# Designing a minibinder against an Oceanospirillaceae proteophosphoglycan

Target, a proteophosphoglycan from Oceanospirillaceae (possibly a single domain): MATRALMDLSNLQQQIGLQATAKQPPLEQWQPELSGDIDIEIHSDGGWWHQGSAFERQDLVRLFASILRREGDEYFLVTPVEKWRIQVEDRPFVVTLIEADADGIEFVTNVGDSGRIGPEHPLRLSYRQGEAEPLPEVLIRHDLWARLSRNAFYELVEHAVEIDGQWRILSDGESFALVVAE

Starting binder: MTDEEKARYYERQLRELEEDPDAGDDEFDALEKLLAVAIEYAEMRGKPGYKRRLEELARRAARAHERMRARQ

The predicted pose of the binder on its target:
């Protein structure tokens, strides 16, 4: 199907209606040709930079974050007619807030995504390049993951429980390892 | 796509919204977001003529959005 046909307003209206209340653009349906590279970098602390200058407008950061797509090890900003490659140092998002309730652990990212750690937002351990110990990350959406800020990590650890000699996070009916088992 | 082809794409999308009596906030919001992104790309790419064209479309979209809300 041609990209224009998928992005005709009739198709967009049907797509939005089928996804009820969903605010996310249908990124997976947009298949433009690669337009090139844009000198945008997402740093490990979650900061966005263009040509060595930090983005100062958080609304712009949230706007670009909403059209971010990962393809393998590469990241792109995508619209129906443009696809621009960008650079990401570690992960594109950072969890900045962690809150626990009776059913689990909720999170908020630096770009305004929120959710509950669980089947739809699993927590896992992964290695940052050049580091000997793995660090947690949370799936935010599609194939896009977030690290935790230092404060969010300490808050998460406050809710860890020890099960069979392992520290784990219990959330939304699932259990997630917080450290690598020996 | 060239910048001119991209501008024609956005203008066509806007005309369809302007002519659709059933278009609502979600449709206008989606197009306005795409225009905002395109304007930022044009700025980053150093394309001031294209950026101006997109800004004109964005202003037209905002006016059409207000007219739609006023008729509800």
């Amino acid at each position: 199907m041609a990209t224009r046909a998928l992005m005709d307003l009739s198709n967009l209206q049907q797509q939005i209606g089928l996804q009820a209340t969903a605010k996310q653009p249908p990124l997976e349906q947009w298949q433009p040709e690669l337009s090139g590279d844009i000198d945008i970098e997402i740093h490990s602390d979650g900061g966005w930079w263009h040509q060595g200058s930090a983005f100062e407008r958080q609304d712009l950061v949230r706007l670009f974050a909403s059209i971010l797509r990962r393809e393998g090890d590469e990241y792109f900003l995508v619209t129906p007619v443009e696809k621009w490659r960008i650079q990401v140092e570690d992960r594109p998002f950072v969890v900045t807030l962690i809150e626990a309730d009776a059913d689990g652990i909720e999170f908020v990212t630096n770009v305004g995504d929120s959710g509950r750690i669980g089947p739809e937002h699993p927590l896992r351990l992964s290695y940052r390049q050049g580091e000997a110990e793995p660090l947690p990350e949370v799936l935010i959406r599609h194939d896009l993951w977030a690290r935790l800020s230092r404060n969010a990590f300490y808050e998460l650890v406050e809710h860890a429980v020890e099960i069979d000699g392992q520290w784990r996070i219990l959330s939304d009916g699932e259990s997630f390892a917080l450290v690598v088992a020996e | 796509m060239t910048d001119e082809e991209k501008a024609r794409y956005y203008e066509r999308q806007l005309r369809e919204l302007e002519e659709d009596p059933d278009a609502g906030d979600d449709e206008f919001d989606a197009l306005e977001k795409l225009l905002a992104v395109a304007i930022e790309y044009a700025e980053m790419r150093g394309k001031p003529g294209y950026k101006r064209r997109l800004e004109e479309l964005a202003r037209r979209a905002a006016r059409a959005h207000e007219r739609m809300r006023a008729r509800q």

Every structure and binding outcome here comes from computation, not experiment.

## Helix 1 and its neighbors

Problem: The starting binder is the first incumbent, the design to beat. It receives M to Y at position 1, L to A at 17 and A to H at 30. Of the old residues, only M1, in the N-terminal loop, steadily touches the target, at V81. What happens?

Solution: This step is predicted to weaken binding. Y1 keeps target V81, H30 reaches target W30, and A17 makes no steady contact. The contacts do not explain the decline.

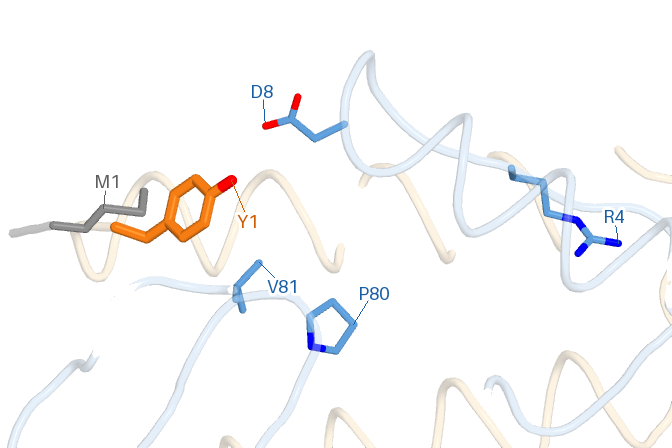
M to Y at position 1 near target P80 and V81, with the old side chain gray, the new one orange and target residues blue. Dashes in these pictures mark polar contacts in a single prediction; some don't hold up in repeat predictions, and the text doesn't count them.

Problem: Binder Y9, in helix 1, rests on target P80 and V81. Y41, in helix 2, touches target I38, F64, L77, E82 and W84. What follows from Y to I at position 9 and Y to E at 41?

Solution: Predicted affinity is much lower. The binder shifts, I9 keeps only V81, and E41 retains W84 but brings negative charge near target E82. Repulsion and lost packing probably both contribute.

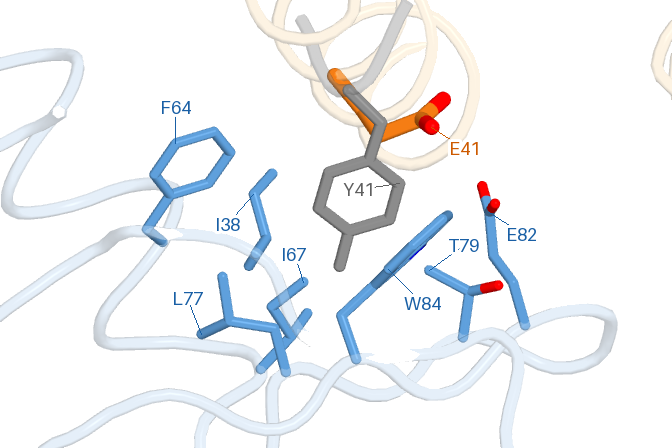
Y to E at position 41, with target I38, F64, E82 and W84.

Problem: Binder Y9 contacts target P80 and V81. In helix 2, V37 touches target L63, F64, I67 and T79, while E40 lies on target L60 and F64 and salt-bridges target R57. How do Y to V at position 9, V to H at 37 and E to V at 40 fare?

Solution: They are computed to be highly unfavorable. No reliable pose emerges, so the new contacts are unknown. A larger, polar histidine may fit poorly in V37's nonpolar site.

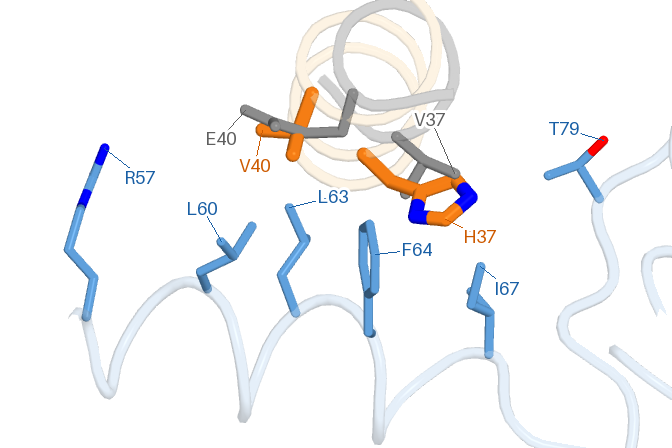
V to H at position 37 and E to V at 40, with target R57, L63 and F64.

Problem: Binder M1 touches target V81, while D22, in a loop, has no steady partner. What about M to E at position 1 and D to Q at 22?

Solution: Predicted binding is reduced. E1 only grazes V81, and Q22 stays free. Glutamate may suit valine less well than methionine does, though position 22 could also matter.

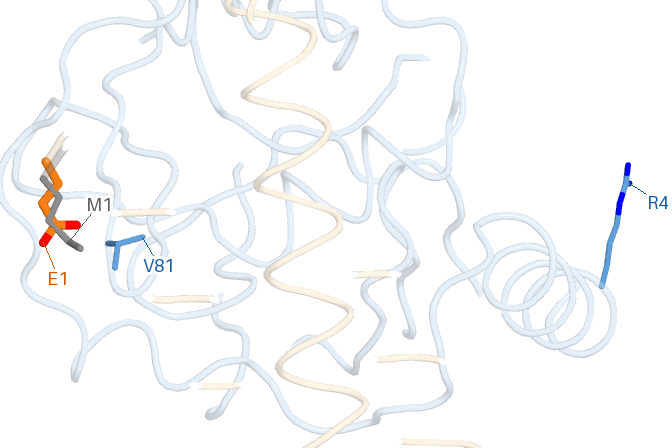
M to E at position 1, with target R4 and V81.

## Along helix 2

Problem: Binder K33 leans on target L63, whereas E32 and E43 lack steady contacts. What is the effect of E to Q at position 32, K to R at 33 and E to D at 43?

Solution: Predicted binding is improved, and all three mutations pass into the new incumbent. R33 still leans on L63, and the other two remain unpartnered. The contacts leave the gain unexplained, and no single mutation can be credited.

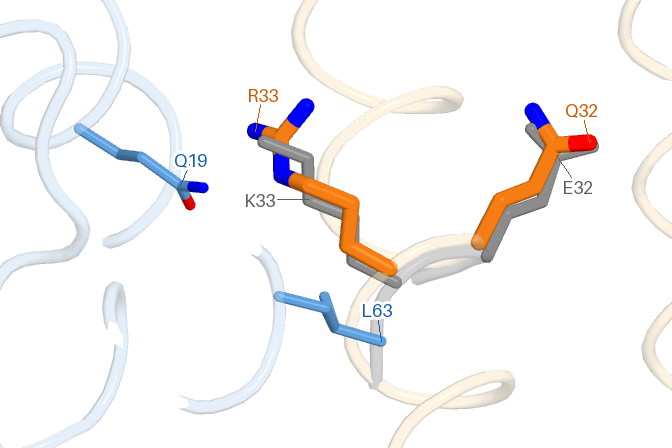
K to R at position 33 and E to Q at 32, with target Q19 and L63.

Problem: Binder M1 touches target V81, E27 has no steady partner, and E40 engages target R57, L60 and F64. What comes of M to I at position 1, E to L at 27 and E to P at 40?

Solution: The step is predicted to be strongly deleterious. In a shifted pose, I1 keeps V81 and L27 finds target L9, but P40 retains only F64. Proline cannot form the salt bridge and, lacking a backbone NH, probably distorts the helix.

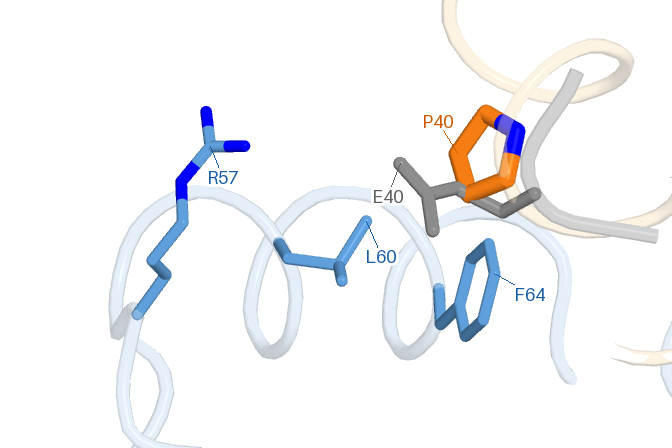
E to P at position 40, with target R57, L60 and F64.

## The binder's N-terminal region

Problem: Binder M1 and Y10, the latter in helix 1, both touch target V81. What do M to Y at position 1 and Y to I at 10 do?

Solution: They are predicted to weaken binding greatly. Y1 holds V81, but I10 loses it, and the repositioned binder no longer sets L34 against target W30. The milder decline with Y1 earlier suggests that position 10 matters, although the accompanying mutations differ.

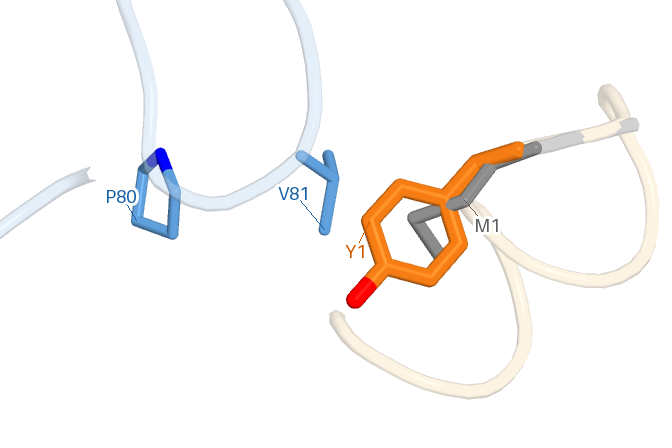
M to Y at position 1 near target P80 and V81, with the old binder laid onto the new pose.

Problem: In helix 1, K6 lies against target E82 and salt-bridges it, and Y10 touches target V81. Loop residue D20 has no steady contact. How does the binder respond to K to D at position 6, Y to L at 10 and D to V at 20?

Solution: Predicted affinity is far lower, and the complex cannot be modelled with confidence. Aspartate would turn attraction to E82 into repulsion, a plausible but unconfirmed cause.

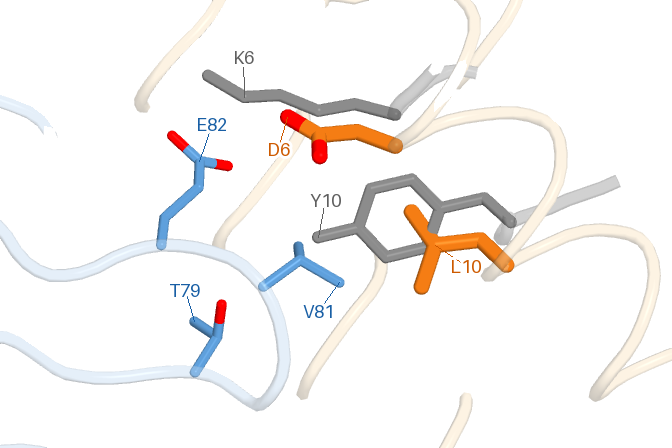
K to D at position 6 and Y to L at 10, with target V81 and E82.

Problem: Binder E16 and L17 in helix 1, and E27 in helix 2, make no steady target contacts. What results from E to Y at position 16, L to R at 17 and E to D at 27?

Solution: Predicted binding is essentially unchanged, so the incumbent stays. The pose moves, but none of the new side chains finds a partner, which probably explains the tolerance.

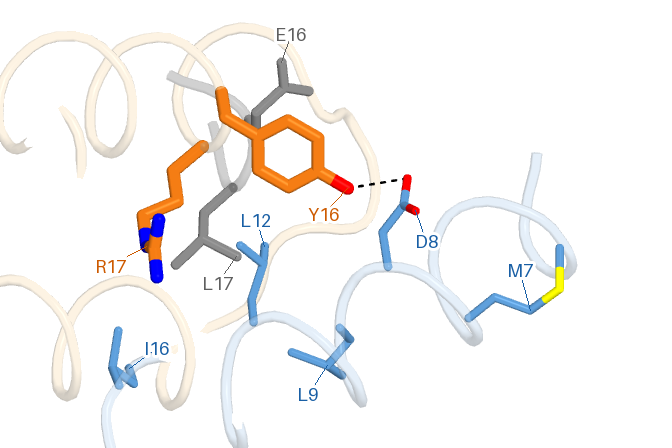
E to Y at position 16 and L to R at 17, with target L9, L12 and I16.

## Around target F64 and W84

Problem: Binder D20 and E27 are unpartnered, while E40 contacts target R57, L60 and F64. Where do D to Y at position 20, E to V at 27 and E to F at 40 lead?

Solution: The combination is computed to be very unfavorable. The binder shifts, and Y20 and V27 find no partners. F40 keeps L60 and F64 but cannot pair with R57, so the ring seems a poor trade for the charge.

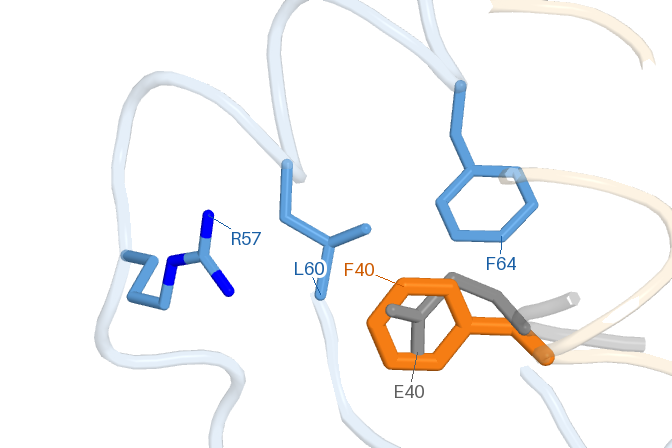
E to F at position 40, with target R57, L60 and F64.

Problem: Binder M44, in helix 2, sits among target I38, I40, H50, F55 and F64, and D20 has no steady contact. What do D to E at position 20 and M to F at 44 bring?

Solution: Predicted affinity is lower. E20 stays free, F44 loses F55, and the pose shifts, parting binder V37 from target T79. A rigid ring probably fits this pocket less well than flexible methionine.

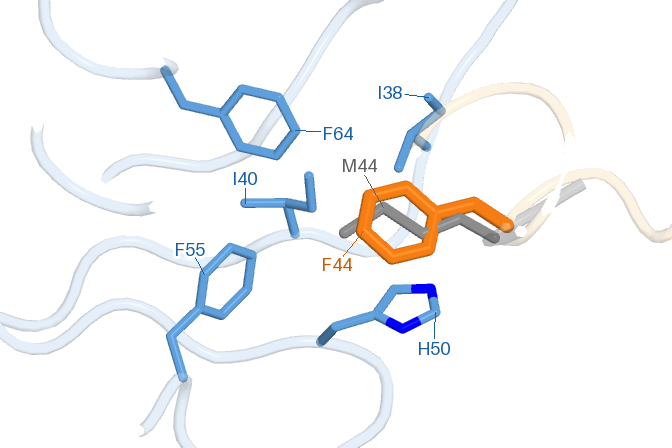
M to F at position 44, with target I38, I40, H50, F55 and F64.

Problem: In the incumbent, L17 and D26 lack steady contacts, and E40 meets target R57, L60 and F64. How do L to I at position 17, D to W at 26 and E to Y at 40 perform?

Solution: Predicted binding is sharply reduced. In the altered pose, I17 stays free and W26 reaches target Q14. Y40 keeps L60 and F64 without the salt bridge, again suggesting that aromatic packing does not replace glutamate here.

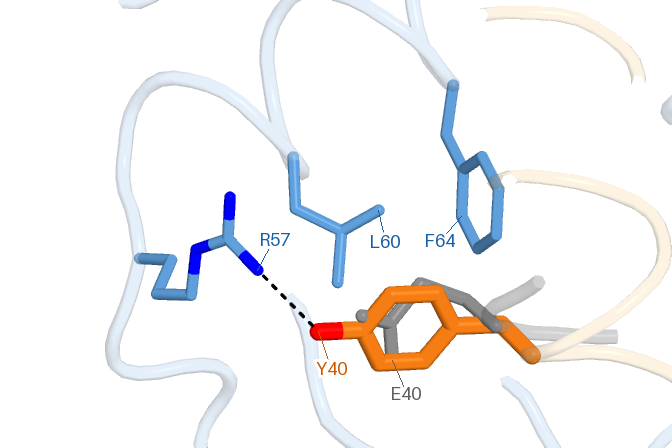
E to Y at position 40, with target R57, L60 and F64.

Problem: Binder L17 is unpartnered, and V37 nestles against target L63, F64, I67 and T79. What is expected from L to F at position 17 and V to E at 37?

Solution: The pair is predicted to be highly deleterious. F17 makes no steady contact, E37 loses F64, and the shifted binder's L34 leaves target W30 and T79. Burying a charge among nonpolar residues probably outweighs new hydrogen bonds from binder Y10 and R33 to target E82 and S66.

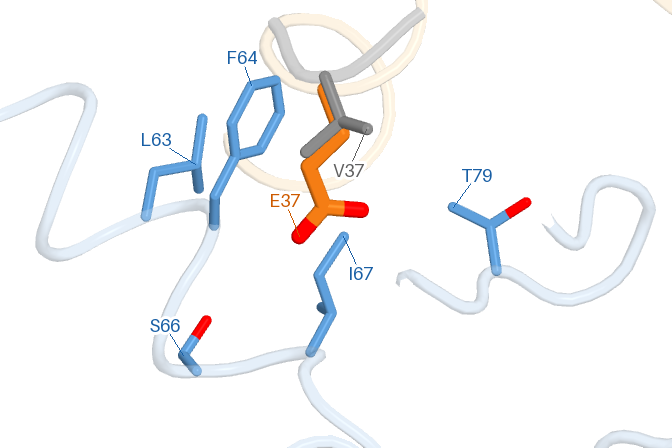
V to E at position 37, with target L63, F64, I67 and T79.

Problem: Binder Q13, in helix 1, has no steady partner, while M44 touches target I38, I40, H50, F55 and F64. What follows Q to I at position 13 and M to V at 44?

Solution: Predicted affinity falls a long way. The pose changes and I13 gains target L12 and I16, but V44 misses F55 and F64. Binder L34 also loses target W30, and V37 loses F64. Valine is probably too short for the pocket.

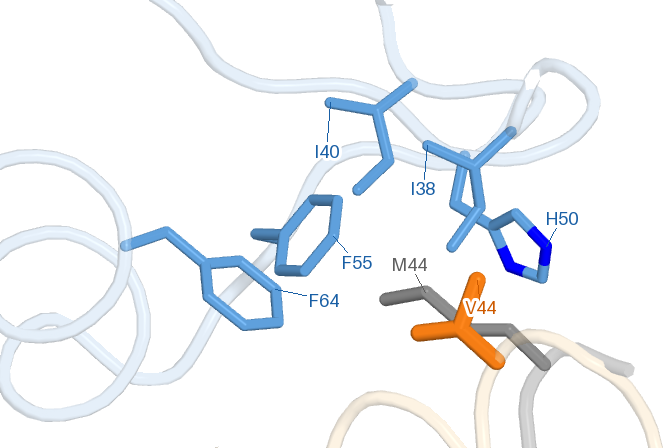
M to V at position 44, with target I38, I40, H50, F55 and F64.

Problem: Binder K6 salt-bridges target E82, E40 contacts target R57, L60 and F64, and R45, in helix 2, rests on target W84. What about K to Y at position 6, E to Y at 40 and R to L at 45?

Solution: This step is predicted to weaken binding severely. Y6 touches target V81 and E82 and hydrogen-bonds to target S35, Y40 adds target L6, and L45 keeps W84. However, both salt bridges vanish, along with packing by binder Y10, L34 and V37, which likely outweighs the gains.

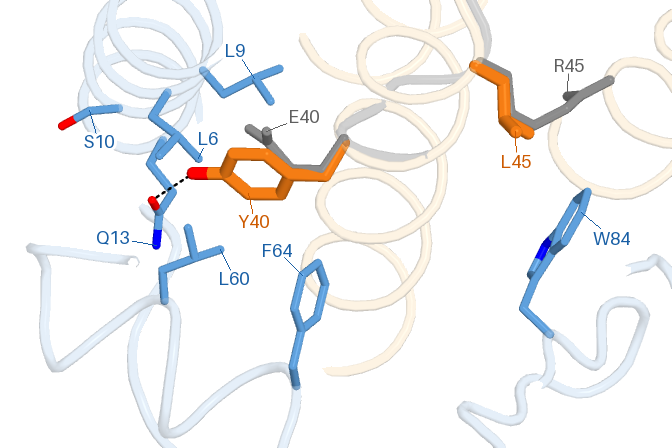
E to Y at position 40 and R to L at 45 near target L60, F64 and W84, with the old binder laid onto the new pose.

Problem: The incumbent's Y41 touches target I38, L77, E82 and W84, and H65, in helix 3, has no steady contact. How do Y to I at position 41 and H to R at 65 turn out?

Solution: They are predicted to be beneficial, and both join the incumbent. I41 keeps only W84, R65 just brushes target I16, and the pose shifts, bringing binder K6 onto target V81 and taking V37 off target T79. Unlike glutamate, isoleucine brings no charge near E82, and it may let the helix settle better. The contacts alone do not explain the gain or separate the two mutations.

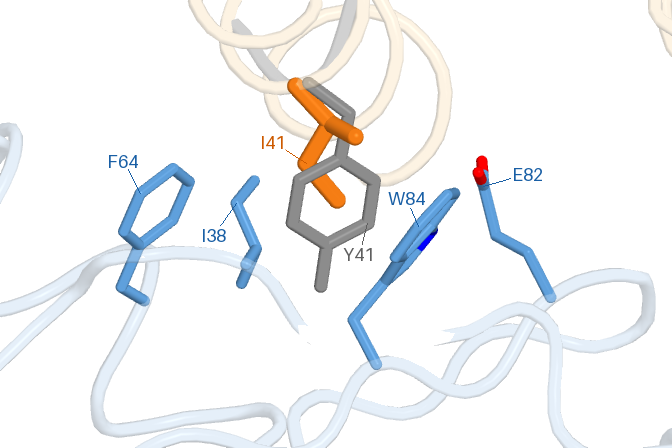
Y to I at position 41 near target I38, F64, E82 and W84, with the old binder laid onto the new pose.

## What this target wants

The best design carries Q32, R33, I41, D43 and R65. Its predicted binding is far better than the starting binder's, and its interface is confidently modelled.

Final binder: MTDEEKARYYERQLRELEEDPDAGDDEFDALQRLLAVAIEIADMRGKPGYKRRLEELARRAARARERMRARQ

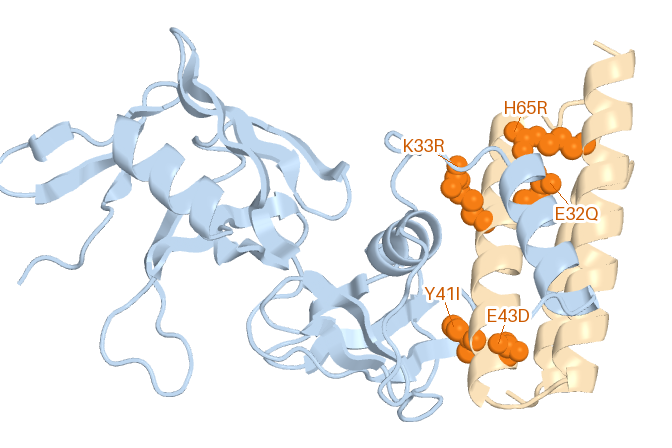
The final complex, with the target pale blue, the binder pale orange and side chains that differ from the start as orange spheres.

The predictions favor a largely nonpolar face on binder helix 2. L34 covers target W30, T79 and P80, small hydrophobic V37 meets target L63, F64 and I67, and flexible M44 fills the pocket around target F55. I41 and R45 rest on target W84, while Q32 and R33 now reach target I16 and L18. Glutamate is favored at position 40, although in the final model it touches target L60 and F64 without its R57 salt bridge, so that pairing may not be the whole reason.

Near the N-terminus, the predictions favor M1, Y9 and Y10 around target V81, with positively charged K6 paired to target E82.

Most mutations come in groups, so the cautions are inferences. Avoid acidic residues at binder positions 6 and 41, polar or charged ones at 37, proline or aromatics at 40, and shorter or more rigid replacements for M44. New peripheral contacts do not appear to repay disturbing this core.